Side-chain recognition between a nanobody and a Streptomyces recombinase domain

The surface covered by this nanobody has two parts: a helical face rich in aliphatic side chains, and a neighbouring strand in which two glutamates flank a valine and a phenylalanine. It belongs to a resolvase/invertase-type recombinase catalytic domain-containing protein from Streptomyces. Every structure and outcome here is computed, and none is measured.

Target sequence: MTNQELPLIYGYMRVPRSHTDEELLALERGLQRFAASEGYQYATTFQEFVPGCTGAFGALVAELTRVGGRHVVVPTIDHLALHPLLQVHMLAKLELDAGAEVFEVVES

Starting nanobody: QLQLVESGGGLVQAGGSMRLSCAASGTFSINLMGWHRQAPGKQRELVAKIEGSRAHYDDSVKGRFTISRDNTKNTVYLQMNSLKVEDTAVYYCAAVLGGGSYKMYWGQGTQVTVSS

Modelled complex:
């Protein structure tokens, strides 16, 4: 056993314009804590700054495909999309293009 | 460990009907079940989904297809009426678990061929 064999996990989050640098770091640290607690090696965070845009999501999919990554963590599922049909489309794209699944930080 | 088993595909004449079934093995809390399809040379696309009692459909199948779920089992059905040649595709059952992990599970797919 080694930490070198832990699966990679990538962060994805939307960043509202009103967020301070401190608030952004707090969200990202939450993703990193999830990764540690669940046995993943945290790779990097993809951040979407413009409402309605999916440029960073596209970059995330491309990176996962390139390295064979299989895991994504978001603060909540609404960070993918607010509309349930678009959430399903984005989940399907992650699975079909990269074989990746999505985790939420919040547990119920 | 969730497994999805589709049945009901085959060959049908345009204007005909067909019913697809998908049974999930196990009693996991499934947030959402649905059907996707992939025609030759195209990307897999959502056809219909059901979440709780709420059903949603792609515009291309509204009024012709009905998705339903057995209240006592994790089984989903797709009733397809007034079938068109452009409905020809491999149809995949899909499920998304709840509880903090959005892992999408797929069935093996079943071929639906609509002849003119």
């Amino acid at each position: 056993m080694t930490n070198q064999e832990l699966p990679l996990i990538y962060g994805y989050m939307r960043v509202p314009r009103s967020h301070t640098d401190e608030e952004l770091l707090a969200l990202e640290r939450g993703l990193q804590r999830f990764a540690a607690s669940e046995g993943y090696q945290y790779a990097t965070t993809f951040q979407e700054f413009v409402p309605g845009c999916t440029g960073a999501f596209g970059a995330l999919v491309a990176e996962l495909t390139r390295v064979g990554g299989r895991h994504v963590v978001v603060p909540t599922i609404d960070h993918l999309a607010l509309h349930p049909l678009l959430q399903v489309h984005m989940l399907a794209k992650l699975e079909l293009d990269a074989g990746a699944e999505v985790f939420e930080v919040v547990e119920s | 460990q969730l497994q999805l088993v589709e049945s009901g595909g085959g060959l049908v004449q345009a204007g005909g009907s067909m019913r697809l079934s998908c049974a999930a093995s196990g009693t996991f809390s499934i947030n959402l079940m649905g059907w996707h399809r992939q025609a030759p040379g195209k990307q897999r696309e959502l056809v219909a989904k059901i979440e709780g009692s709420r059903a949603h459909y792609d515009d291309s199948v509204k009024g012709r297809f009905t998705i339903s779920r057995d209240n006592t089992k994790n089984t989903v059905y797709l009733q397809m009426n007034s079938l068109k040649v452009e409905d020809t595709a491999v149809y995949y059952c899909a499920a998304v678990l709840g509880g903090g992990s959005y892992k999408m599970y797929w069935g093996q797919g079943t071929q639906v061929t609509v002849s003119s």

Residues are numbered sequentially along each chain, without an antibody numbering scheme. The binder's third hypervariable loop, CDR3, runs beside target strand residues E101 to E104. CDR1, CDR2, the end of CDR3 and parts of the framework cover the target's helical residues L85, V88, L91, A92, E95 and L96. Each candidate is made from, and compared with, the baseline, meaning the best design so far.

1. The replacement S101Y alters a CDR3 serine that hydrogen-bonds to target E101 and rests against target F103. Predicted affinity is about the same, and the starting design remains the baseline. Tyrosine keeps both interactions and also lies against target E101, but the added contact brings no evident benefit.

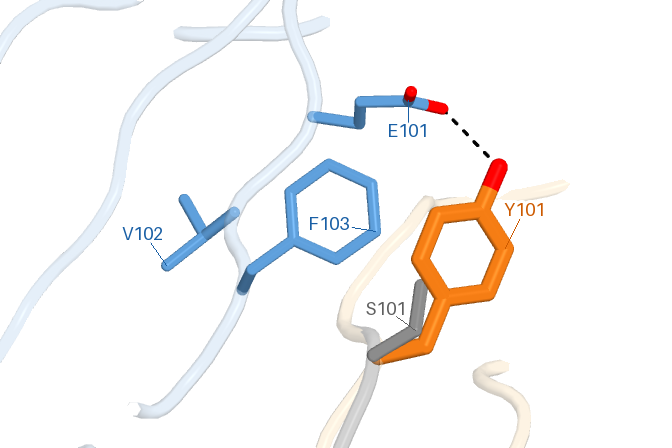
Binder S101Y beside target E101, V102 and F103, with the old side chain gray, the new one orange and target residues blue. Only one of the repeated predictions is pictured each time, with dashes for its possible hydrogen bonds; some don't hold up in repeat predictions, and the text doesn't count them.

2. S101G removes the same serine side chain from its place beside target E101 and F103. The candidate is a poorer predicted binder and is set aside. The glycine cannot be placed reliably, so any explanation is tentative: it may make the loop too flexible where it meets the target strand.

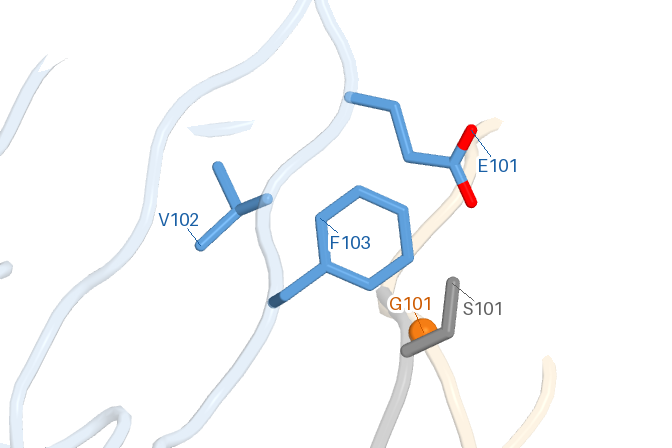
Binder S101G with target E101, V102 and F103.

3. A55P puts proline in place of a CDR2 alanine that has no consistent contact with the target. The modelled interaction is essentially unchanged, and alanine stays. The proline's position is uncertain, which leaves no structural basis for saying more.

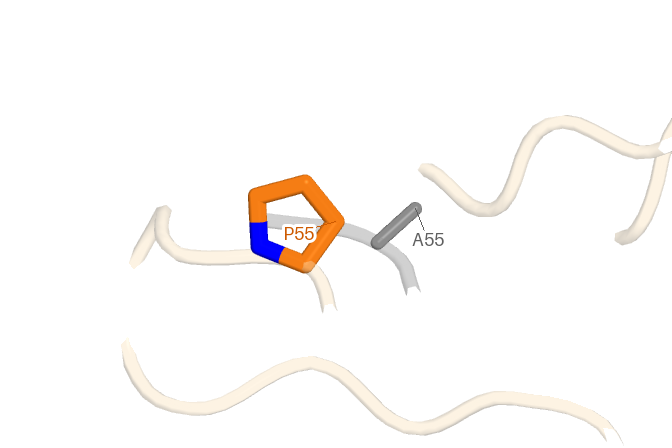
Binder A55P, with no target residue near enough to be drawn.

4. G100D adds an acidic side chain to a CDR3 glycine whose backbone hydrogen-bonds to that of target E104. Predicted affinity falls, so the baseline keeps glycine. No dependable arrangement emerges for the aspartate, though repulsion from the carboxylate of target E104 is a plausible cause.

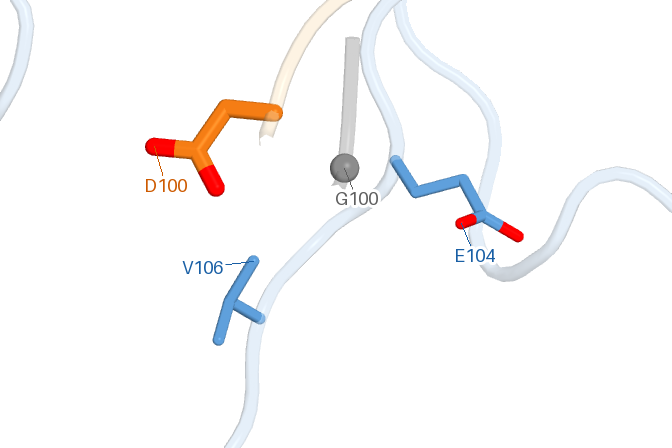
Binder G100D with target E104 and V106.

5. S101W brings the largest aromatic side chain to the serine site facing target E101 and F103. This candidate is neither a better nor a poorer predicted binder, and it is not retained. Tryptophan hydrogen-bonds to target E101 and touches both target residues, while binder W106 gains a hydrogen bond to target E95. Since serine, tyrosine and tryptophan fare alike, having a side chain here seems to matter more than its size.

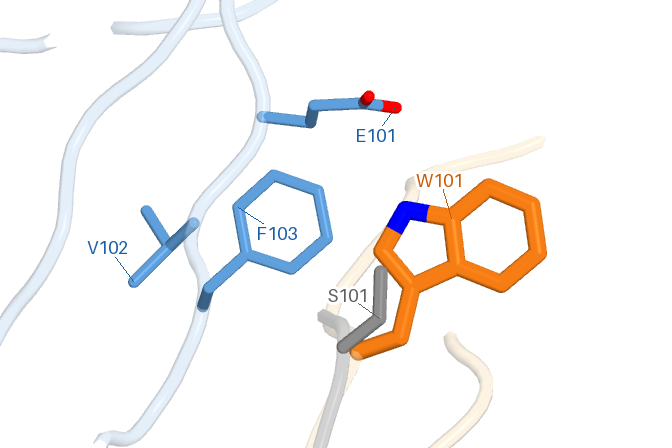
Binder S101W with target E101, V102 and F103.

6. In CDR2, H56Y exchanges a histidine that lies against target L85 for tyrosine. Predicted affinity holds level, and the baseline stands. Tyrosine meets the same leucine, suggesting that the two rings serve about equally well.

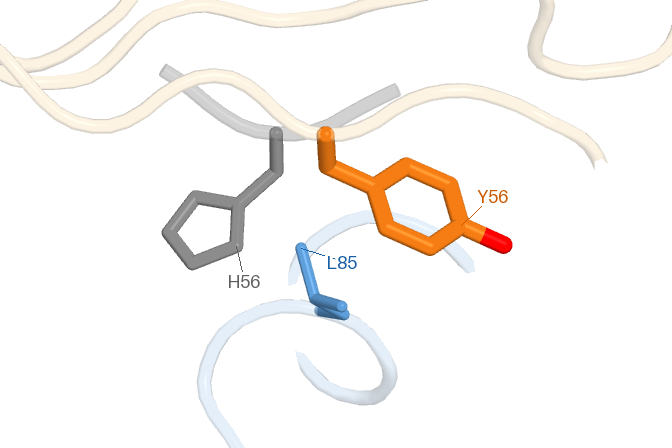
Binder H56Y with target L85.

7. H56D replaces that histidine, still against target L85, with a short acidic residue. The modelled interaction gets much stronger, and this candidate becomes the baseline. Aspartate also touches L85 and gains no new partner, so the contacts do not explain the difference. Its charge or smaller size may suit the local surroundings of CDR2 better than either ring.

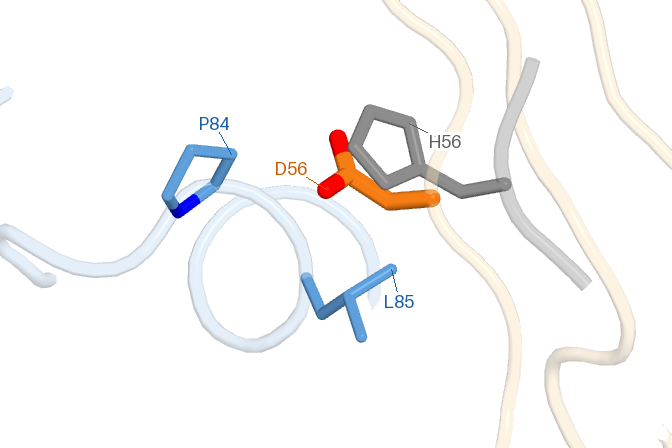
Binder H56D with target P84 and L85.

8. Y102K changes a CDR3 tyrosine that contacts target I77, L91, V102 and E104, pairs with the backbone of V102 and hydrogen-bonds to E104. There is little change in predicted affinity, and tyrosine is kept. Lysine preserves the backbone bond and the packing against target L91 and V102, loses I77, and forms a salt bridge with E104. The charge pair may compensate for the lost ring, while lysine's methylene groups supply some nonpolar contact.

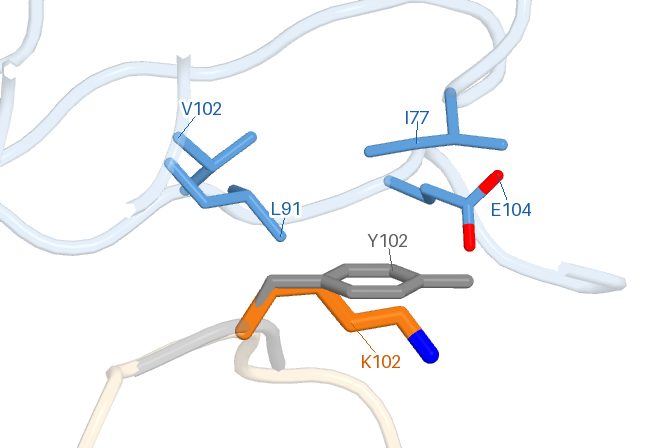
Binder Y102K with target I77, L91, V102 and E104.

9. G100A adds a methyl group to the glycine that pairs with the backbone of target E104. The modelled interaction is about as strong as before, leaving the baseline in place. Alanine only grazes target V102, F103 and E104, and binder K49 loses a contact with target P84. The backbone bond at this position therefore appears dispensable.

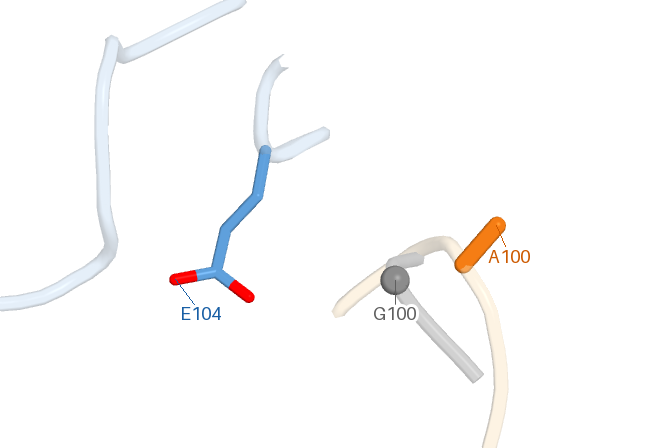
Binder G100A with target E104.

10. Y57N shortens a CDR2 residue that makes only glancing contact with target L85. Predicted affinity hardly moves, and the replacement is not carried forward. Asparagine is just as marginal a neighbour of L85, consistent with a position that contributes little to the interface.

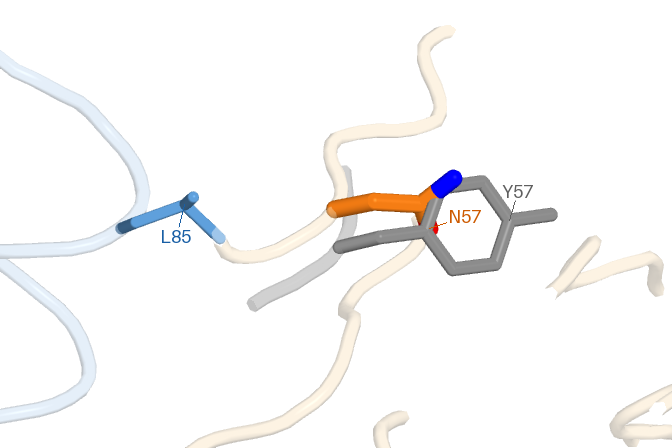
Binder Y57N with target L85.

11. R54L and G100I come together, replacing a CDR2 arginine that brushes target P84 and the glycine bonded to the backbone of target E104. The result is a comparable predicted binder, and neither replacement is kept. Leucine finds no lasting partner, while isoleucine lacks the backbone bond and lightly touches target F103 and E104. Both changes may be tolerated, although opposing effects could also cancel.

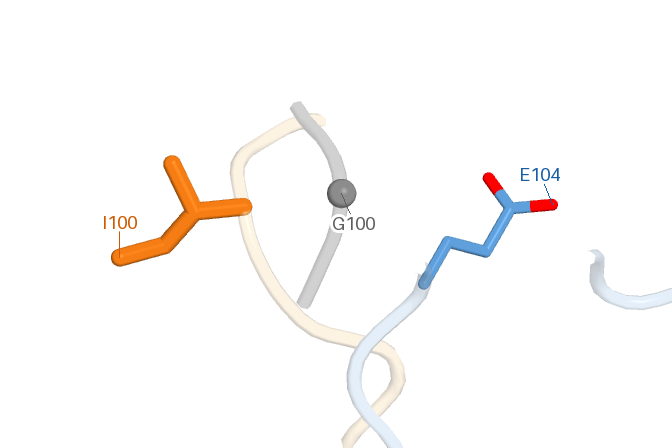
Binder G100I with target E104.

12. G100L is combined with Y102H. In the baseline, the glycine pairs with the backbone of target E104, and the tyrosine sits among target I77, L91, V102 and E104. The modelled interaction gets weaker, and the pair is dropped. Both new residues reproduce their predecessors' contacts, hydrogen bonds included, so these offer no explanation. The smaller, more polar histidine might cover the site less well than tyrosine without lysine's compensating salt bridge, but its effect cannot be separated from that of leucine.

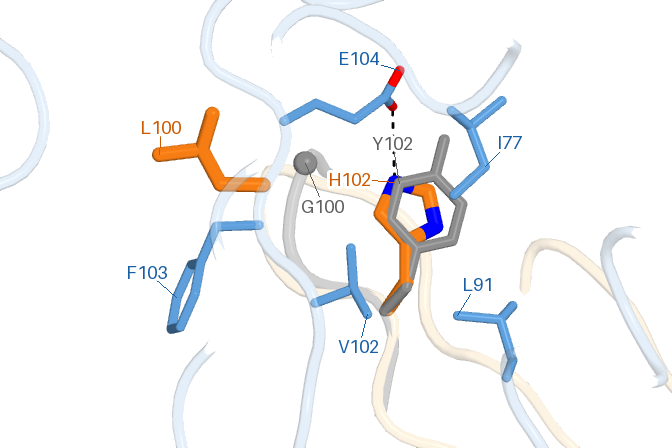
Binder Y102H and G100L with target I77, L91, V102, F103 and E104.

13. L97P and G100R alter two CDR3 residues, a leucine with no persistent target contact and the glycine paired with target E104. Predicted affinity rises sharply, and both replacements join D56 in the baseline. Arginine gives up the backbone bond, forms a salt bridge with target E38 and lies against target V106. Proline has no regular contact with the target, but its ring could restrict the loop's shape. This candidate alone cannot apportion the gain.

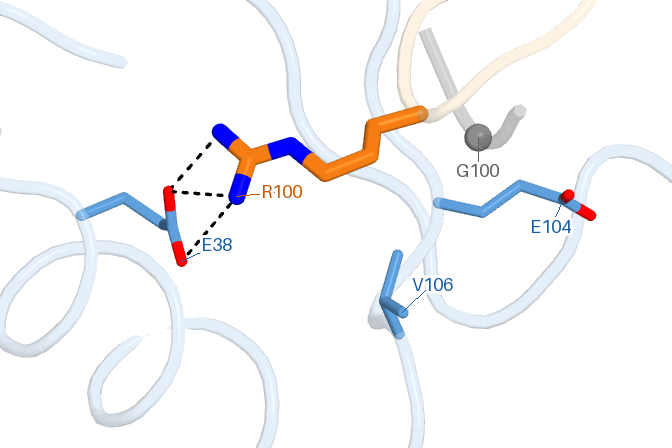
Binder G100R with target E38, E104 and V106.

14. R100G restores glycine while retaining P97, removing the side chain that reaches target E38 and V106. The modelled interaction stays about as strong, and the baseline keeps arginine. Glycine now only skims target V102, F103 and E104. Because the advantage survives without the salt bridge, L97P probably accounts for most of the preceding gain, perhaps by holding CDR3 in a shape that fits the target.

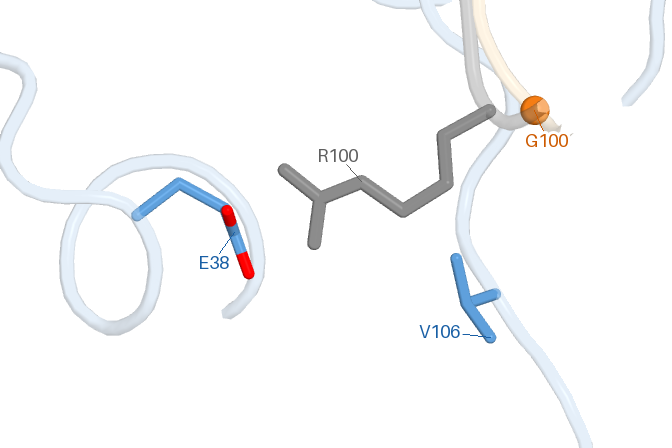
Binder R100G with target E38 and V106.

15. L32M and M104Y change two residues over the helical face: a CDR1 leucine touching target V88, and a CDR3 methionine touching target A92 and E95. This is a far poorer predicted binder, and both replacements are discarded. Binder M32 still meets V88, while binder Y104 spreads across V88, L91, A92 and E95. Wider contact need not mean a better fit. The rigid ring may crowd the helix, or the flexible methionine at position 32 may pack less well, and neither is tested alone.

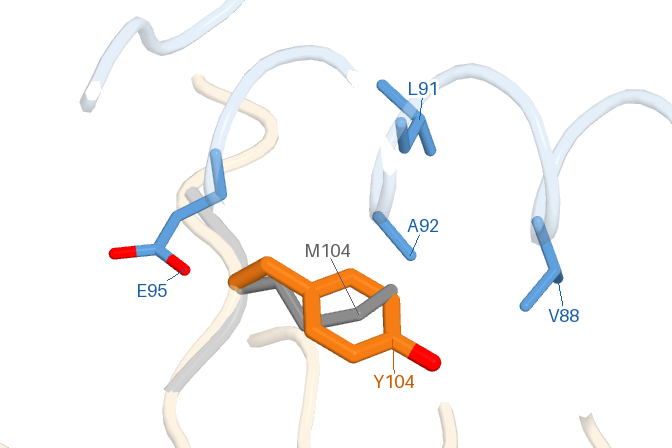
Binder M104Y with target V88, L91, A92 and E95.

16. G98I places a branched side chain on a CDR3 glycine that has no sustained contact with the target. Predicted affinity rises, and the candidate becomes the baseline. Isoleucine likewise has no steady partner on the target, but binder S101 now packs against target E101. An indirect effect is likely, since isoleucine permits fewer backbone conformations than glycine and may help settle the loop against the strand.

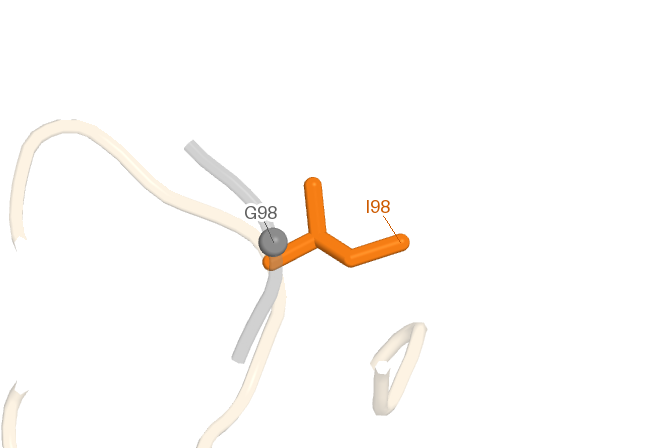
Binder G98I, with no target residue near enough to be drawn.

The best design of the series carries H56D, L97P, G98I and G100R. It is a far better predicted binder than the starting nanobody, and its interface is modelled with confidence.

Final nanobody: QLQLVESGGGLVQAGGSMRLSCAASGTFSINLMGWHRQAPGKQRELVAKIEGSRADYDDSVKGRFTISRDNTKNTVYLQMNSLKVEDTAVYYCAAVPIGRSYKMYWGQGTQVTVSS

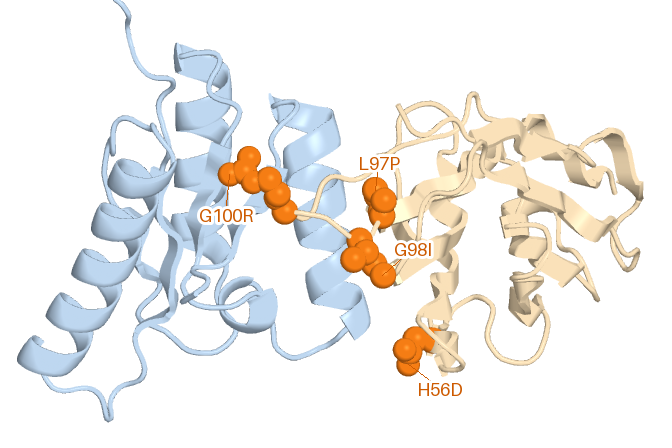
The whole final complex, with the target pale blue, the binder pale orange and the side chains that differ from the start shown as orange spheres.

The predictions favor a binder that pairs CDR3 with the target strand while covering the nonpolar helical face. Binder Y102 links the two, bonding to the backbone of target V102 and packing against I77 and L91, with lysine a comparable alternative. Binder S101 and K103 meet target E101, and the serine can give way to a large aromatic residue. On the helical side, binder L32, L46, K49 and D56 cover the patch formed by target P84, L85 and V88, while binder R44, M104 and W106 cover A92, E95 and L96. Several of these binder positions are never varied, so their preferences remain open.

The clearest predicted preferences are for aspartate over histidine or tyrosine at binder position 56, and for proline at 97 and isoleucine at 98, which probably shape the loop. Position 100 accepts arginine or glycine about equally. The changes to avoid are glycine at 101, aspartate at 100, G100L together with Y102H, and above all L32M together with M104Y.